The starting design is a nanobody modelled against a DUF4258 domain-containing protein from Thermomonosporaceae, with all three CDRs and part of its framework lying across the target's strands and neighbouring loops.

Target sequence: MNPYRTVFTDEADLEVRGLPKRPSVALYDTLVEVSRDPWQRTHRDAVMGDEAFRFATFDHGDGVVHVWINEQDRIVIVQSITWIG

Starting nanobody: EVQLVESGGGVVQPGRSLRLSCAASGFTFGLVIDHWVRQAPGKGLEWIGNIFGRRGALYNPSLKSLVTISRDDSTNTLYLQMNSLRAEDTAIYYCARISISRGDDPEPEVSWGKGTLVTVSS

This is the structural model for those sequences.
């Protein structure tokens, strides 16, 4: 199977541009793994409740990226990125 | 284990504003994603939004103009500011916390508060 295509919302794009280089590299490595198997490589947000609203951690748990999985179009939409390192 | 206690609920007139608090206690090693959710009488749970850190807030699009979520890390307290309240905002309001362990294979844990009732009535 081909990897999912990764796209960023305008808000997420601004957030990634604000990251230092090291956590940014960690984020991109995580997003590569997510794109290959997004359902397995993310966690369901059990509070929000929508199966397609997911999150993954990066940088040893210092960062969280929230994504929406569009299974029909095989797209991972990056919704938000937060790093507290 | 994380414990969450909501407060600030009560009876309020339409058109008023209200701020709810969620005090968190207990031990956490990693990062947290904090949520507000509500349940109106006879309805299912409605997600209001979440916050990660102090600036990673996401909101239910239908409520985004009416609510603001914030967090004070020094007191470990989550807030929900609600404006221009209407009768349909009557609900039990819950906070919830997803705790994310550090490491290679994090195992998220979910904690829920018991809820605080907001009644919007004349």
């Amino acid at each position: 199977m081909n990897p999912y295509r990764t796209v960023f919302t305008d808000e997420a794009d601004l957030e990634v541009r604000g990251l230092p280089k090291r956590p940014s590299v960690a984020l991109y490595d995580t997003l590569v793994e997510v794109s290959r198997d997004p359902w397995q490589r993310t966690h369901r947000d059990a509070v929000m409740g929508d199966e397609a609203f997911r999150f993954a951690t990066f940088d040893h748990g210092d960062g969280v990226v929230h994504v929406w999985i569009n299974e029909q179009d095989r797209i991972v939409i990056v919704q938000s990125i937060t790093w507290i390192g | 284990e994380v414990q969450l206690v909501e407060s600030g609920g009560g009876v309020v007139q339409p058109g008023r504003s209200l701020r709810l608090s969620c005090a968190a206690s207990g031990f956490t090693f990693g990062l947290v994603i904090d949520h507000w959710v509500r349940q109106a009488p006879g309805k299912g749970l409605e997600w209001i939004g979440n916050i990660f850190g102090r600036r990673g807030a996401l909101y239910n699009p239908s409520l985004k103009s009416l609510v603001t979520i914030s967090r004070d890390d020094s007191t470990n307290t989550l807030y929900l500011q609600m404006n221009s309240l209407r009768a349909e905002d009557t609900a039990i309001y819950y906070c919830a916390r997803i705790s994310i362990s550090r490491g290679d294979d994090p195992e998220p844990e979910v904690s829920w508060g018991k809820g605080t009732l907001v009644t919007v009535s004349s």

Numbering runs sequentially along each chain and follows no antibody scheme. Target V47 is surrounded by binder H35, W47, A96, I98 and W112, while target F55 meets binder I33, I98, I100 and P108. Binder L31 and F52 cover the area around target V64, T82 and I84, and binder R102 forms a salt bridge with target D62. Nothing here is measured: the structures are predicted, and each outcome comes from comparing computed interfaces. Each mutant is built on the best design so far, called the reference.

G53N, in CDR2, is predicted to be tolerated, with binding essentially unchanged. The glycine has no consistent partner, and the asparagine only grazes target I81 and T82, probably too lightly to matter. The starting design remains the reference.

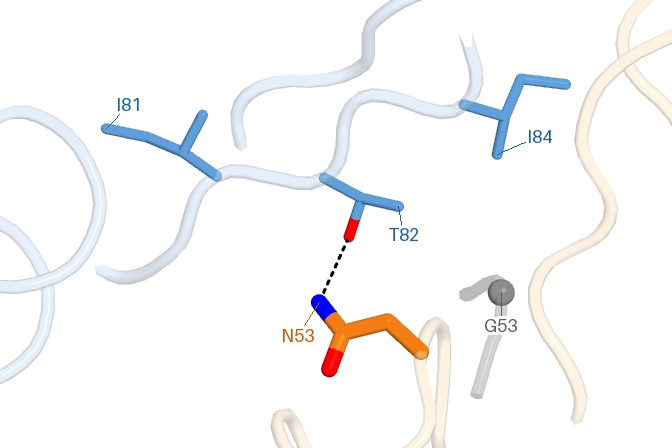
G53N beside target I81, T82 and I84, with the old side chain in gray, the new one in orange and target residues in blue. Here and below, any dashes link polar atoms that lie close in one sampled model; a bond that most other predictions lack is treated as absent in the text.

Together, I33N, F52S, A96Y and P106N are predicted to be severely damaging. In the reference, binder I33 rests on target F55 and H66, F52 on target V64 and T82, A96 on target V47, and P106 on target T57. The mutant cannot be placed reliably, so its contacts are unknown. Stripping away hydrophobic surface while crowding target V47 with a tyrosine is a plausible cause, but no single substitution can be blamed. None is kept.

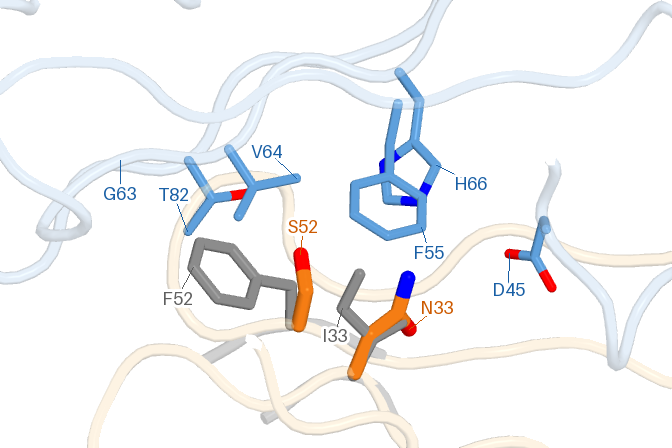
F52S and I33N, laid onto the reference pose, with target D45, F55, G63, V64, H66 and T82.

V110M, in CDR3, is predicted to weaken binding. The valine just reaches target A46 and V47, whereas methionine settles against V47. Binder R55 gains a contact with target S80, but binder A96 and I98 both lose target V47. The longer side chain may displace neighbours that fit there better, and valine stays.

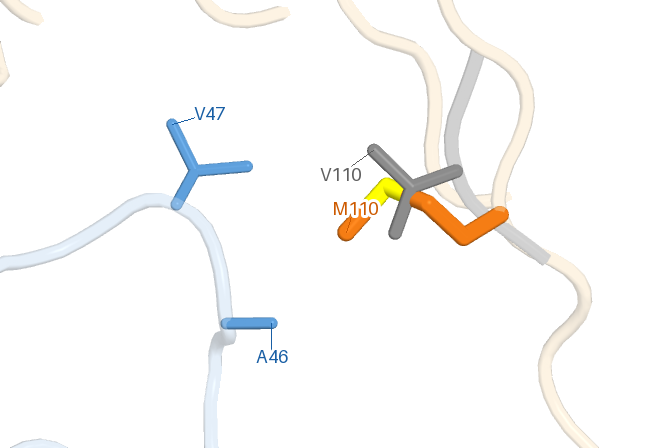
V110M next to target A46 and V47.

With P108I, also in CDR3, predicted binding is stronger. Both proline and isoleucine lie against target H43 and F55, so the partners alone do not explain the gain. A branched aliphatic side chain may cover those rings better, or removing proline may relax the loop. This mutant becomes the reference.

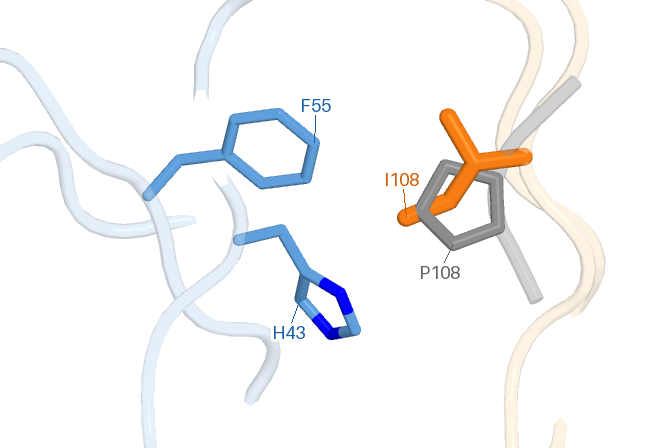
P108I with target H43 and F55.

The combination of F52H, G53N, L58Q and G103H leaves predicted binding about level. Binder F52 touches target V64, H66 and T82, with a backbone hydrogen bond to T82; histidine still touches T82 and hydrogen bonds to H66. Binder Q58 trades the leucine's contacts with target F53, H66, Q79 and S80 for a hydrogen bond to S80. Binder N53 and R54 reach target I84, and binder H103 preserves the backbone bond to target H60. Binder R55 also gains a salt bridge with target E15, while I33 leaves target F55. New polar contacts seem only to offset lost packing, and the reference is unchanged.

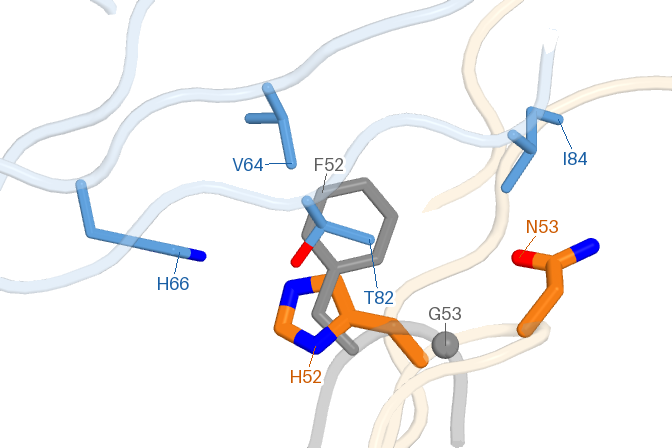
F52H and G53N among target V64, H66, T82 and I84.

The CDR1 mutant H35K is expected to be a much weaker binder. The histidine hydrogen bonds to target D45 and leans on target V47. Lysine touches both and forms a salt bridge with D45, but binder I98 loses its own contact with that aspartate. A compact ring may suit this enclosed site better than a flexible charge that is costly to take out of water. Histidine is retained.

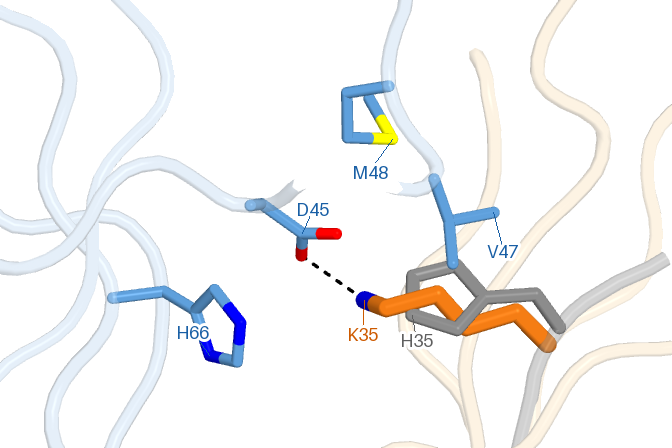
H35K near target D45, V47, M48 and H66.

A mutant carrying F52K, G53L, G56L and V110F is far less likely to bind, by the model. Binder K52 gives up the ring's contacts with target V64 and H66 for a salt bridge to target E15 and hydrogen bonds to target S80 and the I81 backbone. Binder L53, L56 and F110 meet target I84, E15 and A46, respectively. Despite these and other additions, binder I33 shifts from target F55 and H66 to V64, and binder H35 loses its bond to target D45. Gains at the edge appear to come at the centre's expense, and the set is discarded.

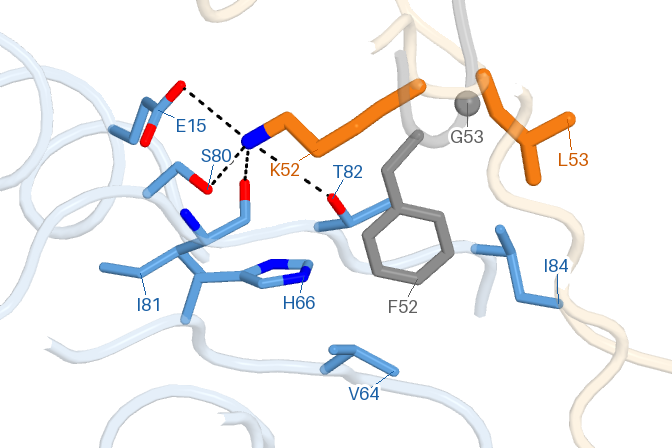
F52K and G53L with target E15, V64, H66, S80, I81, T82 and I84.

Predicted binding is weaker with I33Y, F52L, G103Q and P106Y combined. Binder Y33 keeps target H66 but loses F55, and binder L52 sits by target H66 and S80, away from V64 and T82. Binder Y106 gains target T57 and G61, yet both position 103 and binder D104 lose their hydrogen bonds to target H60. Any of these losses could contribute, and the reference stands.

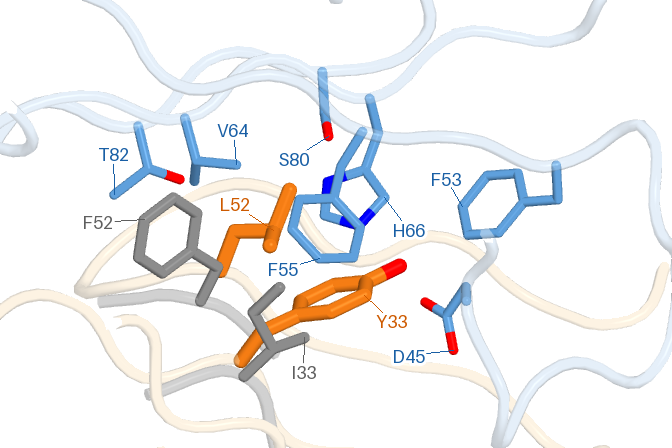
F52L and I33Y with target D45, F53, F55, V64, H66, S80 and T82.

L31I, in CDR1, is predicted to be advantageous. Like leucine, isoleucine contacts target G63, V64 and I84, but it exchanges target D62 for T82. Binder D104 also comes to rest against target H60. Branching closer to the backbone may fit this largely nonpolar patch more snugly. I31 joins I108 in the reference.

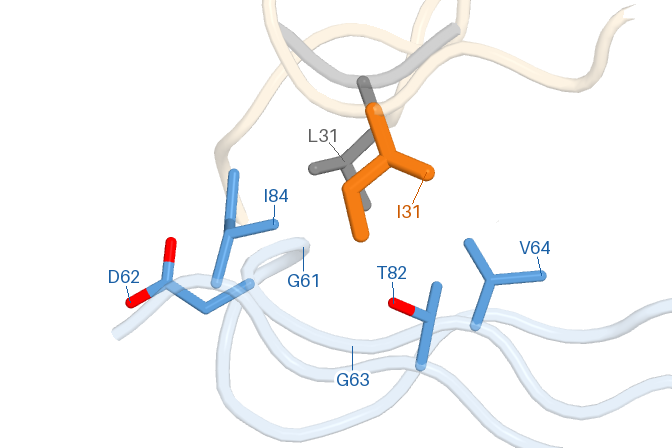
L31I among target G61, D62, G63, V64, T82 and I84.

R55I, in CDR2, is predicted to be neutral. The arginine has no lasting contact, while isoleucine lies against target E15 on a helix. A nonpolar group probably gains little beside a charged residue at the rim, and the substitution is not adopted.

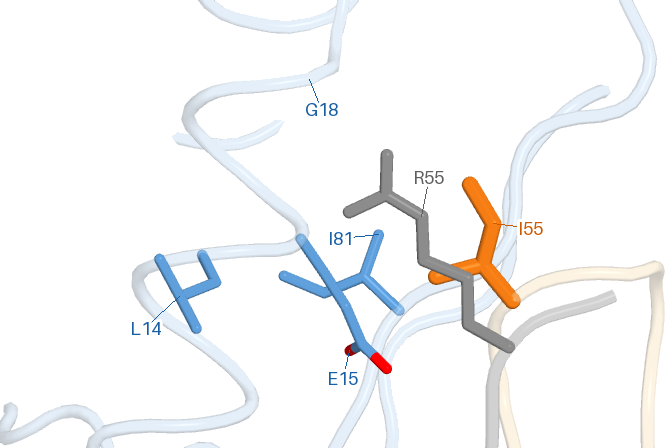
R55I near target L14, E15, G18 and I81.

G103Y, in CDR3, is predicted to weaken binding sharply. The glycine backbone hydrogen bonds to the backbone of target H60 and G61, whereas tyrosine merely brushes them. Binder I31 also loses target T82. The bulky ring likely keeps the two loops from pairing closely, so glycine remains.

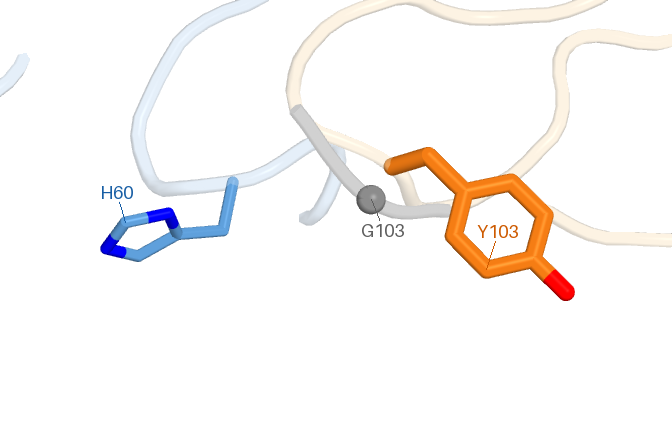
G103Y beside target H60.

R55S makes little difference to predicted binding. Unlike the unengaged arginine, serine touches and hydrogen bonds to target E15, and binder F52 picks up target V64. Water may compete for such a peripheral bond. As with isoleucine, reaching the glutamate brings no clear benefit, and arginine stays.

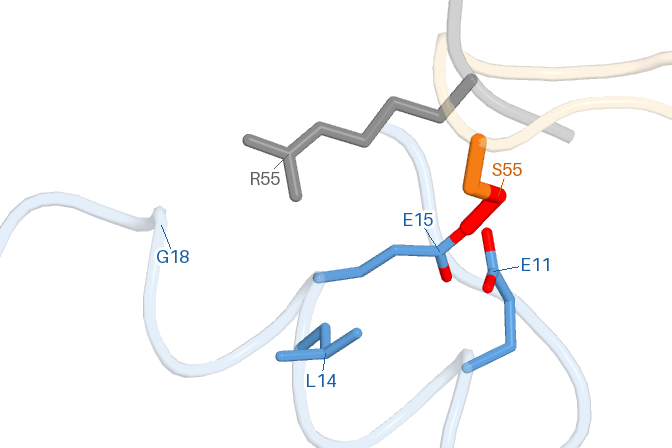
R55S near target E11, L14, E15 and G18.

The G53H mutant is expected to be a weaker binder. Glycine lies at the fringe of target T82, and histidine extends onto target I84. Binder F52 and L58 gain target V64 and S80, respectively, while binder D104 loses its packing against target H60. These contacts do not clearly explain the decline, since asparagine also reaches target I84 in a tolerated combination. Glycine is kept.

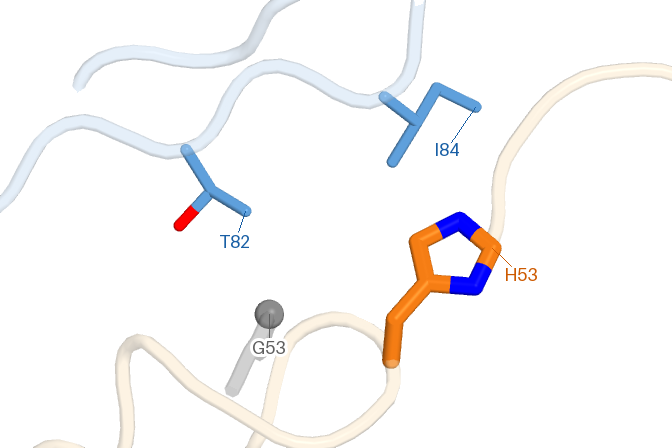
G53H with target T82 and I84.

S101Q, in CDR3, is predicted to be damaging. Serine makes only a glancing contact with target G61, and glutamine finds no stable partner. So small a change in contacts leaves the result unexplained, though serine may help shape the loop. The reference does not change.

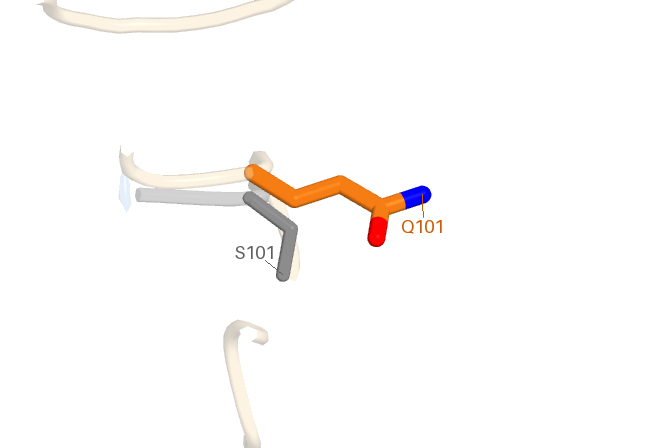
S101Q, with no target residue close enough to be drawn.

With D104S the nanobody is less likely to bind, by the model. This CDR3 aspartate rests against target H60 and hydrogen bonds to it, and serine does neither. The carboxylate's reach and ability to accept a hydrogen bond probably suit the histidine. Aspartate is retained.

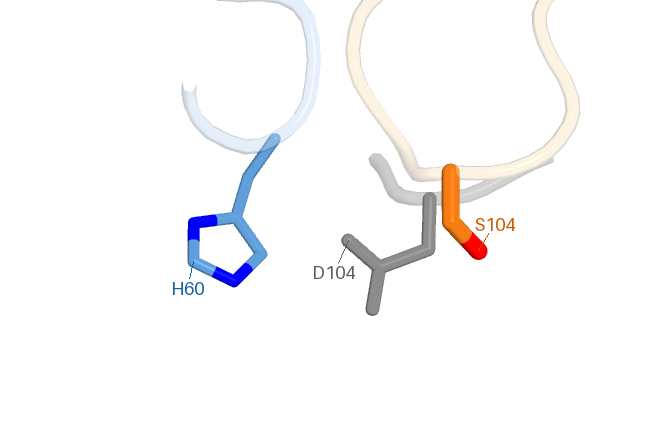
D104S beside target H60.

F52V, G56T, L58I and I100L together are predicted to strengthen binding. In the current reference, binder F52 contacts target H66, S80 and T82; valine keeps only T82 and makes a backbone hydrogen bond to it. Binder I58 takes over target H66 and S80 while holding the leucine's contact with target F53. Position 56 still skims target E15, and position 100 still sits on target F55. Binder W47 gains target F53, and I31 loses target T82. This looks like a cooperative repacking of CDR2, although no substitution is tested alone. All four enter the reference.

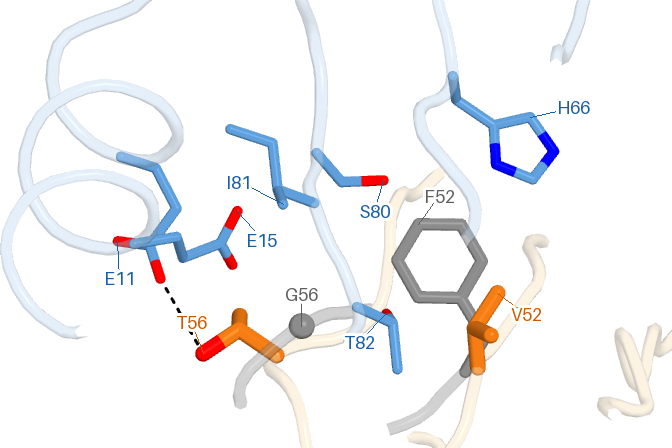
F52V and G56T with target E11, E15, H66, S80, I81 and T82.

For G53L, T56S, I98F and L100F combined, predicted binding is much weaker. Binder F98 keeps the isoleucine's contacts with target D45, V47 and F55 and adds A46, while binder F100 stays on target F55. Binder L53 reaches target I84, S56 drifts from target E15 toward E11, and R55 bonds to the backbone of target I81. No major lost contact accounts for the drop. The new rings may crowd the centre, or leucine may distort CDR2. The set is dropped.

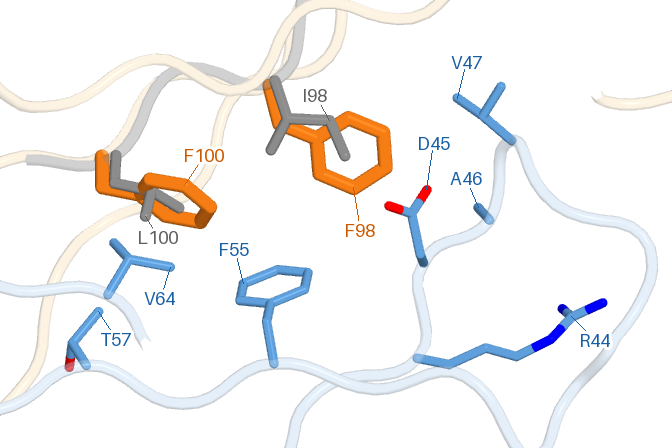
I98F and L100F with target R44, D45, A46, V47, F55, T57 and V64.

R55N, I58P, L100V and G103M are predicted to be tolerated as a group, without a gain. Proline gives up the isoleucine's contacts with target F53, H66 and S80, and binder W47 also loses target F53. In return, binder N55 hydrogen bonds to target T82 and the I81 backbone, and binder R102 gains target G61 and I84. Binder V100 still covers target F55, and M103 keeps the backbone bond to target H60, though not to G61. The changes apparently balance, and the reference holds.

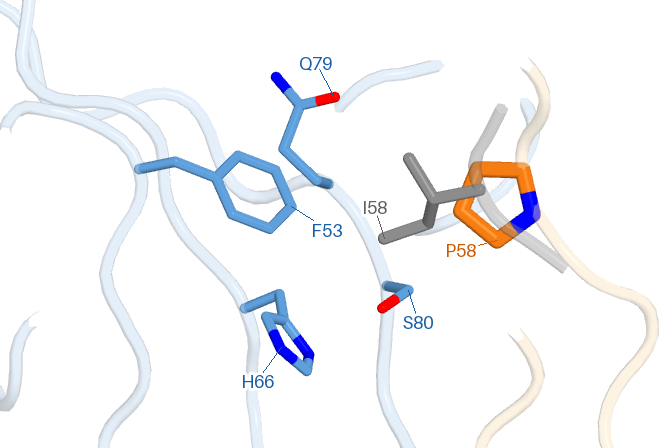
I58P near target F53, H66, Q79 and S80.

The best design overall carries L31I, F52V, G56T, L58I, I100L and P108I. It is expected to be a much stronger binder than the starting nanobody, and its interface is modelled with confidence.

Final nanobody: EVQLVESGGGVVQPGRSLRLSCAASGFTFGIVIDHWVRQAPGKGLEWIGNIVGRRTAIYNPSLKSLVTISRDDSTNTLYLQMNSLRAEDTAIYYCARISLSRGDDPEIEVSWGKGTLVTVSS

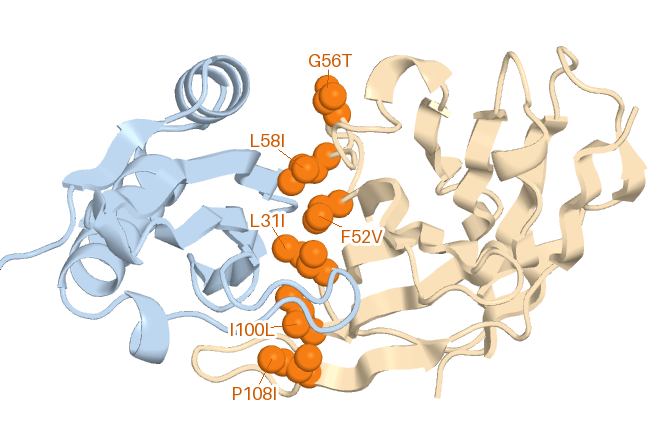
The final complex, with the target in pale blue, the binder in pale orange and side chains that differ from the start as orange spheres.

The predictions favor a binder that covers target V47 and F55 with closely fitting hydrophobic groups. Binder W47, A96, I98 and W112 surround the valine, while aliphatic side chains at binder 33, 98, 100 and 108 cover the phenylalanine. Isoleucine is individually supported at 108, and also at 31, facing target V64 and I84. Binder V52 and I58 are favored as part of a group, spanning target F53, H66, S80 and T82.

The favored polar contacts are binder H35 and N50 with target D45, binder D104 with target H60, and the backbone of binder 103 with target H60 and G61. Glycine is the safest choice at 103, where larger residues appear in tolerated mutants only when the bond to target H60 survives. The salt bridge from binder R102 to target D62 persists, though it is never tested directly.

The predictions argue against lysine at binder 35, methionine at 110, histidine at 53, glutamine at 101, tyrosine at 103 and serine at 104. Less directly, they disfavor adding aromatic bulk or polar groups to the hydrophobic centre. Extra contacts with target E15 offer little, and a new salt bridge or hydrogen bond is not expected to help if it disturbs the packing around target V47 and F55.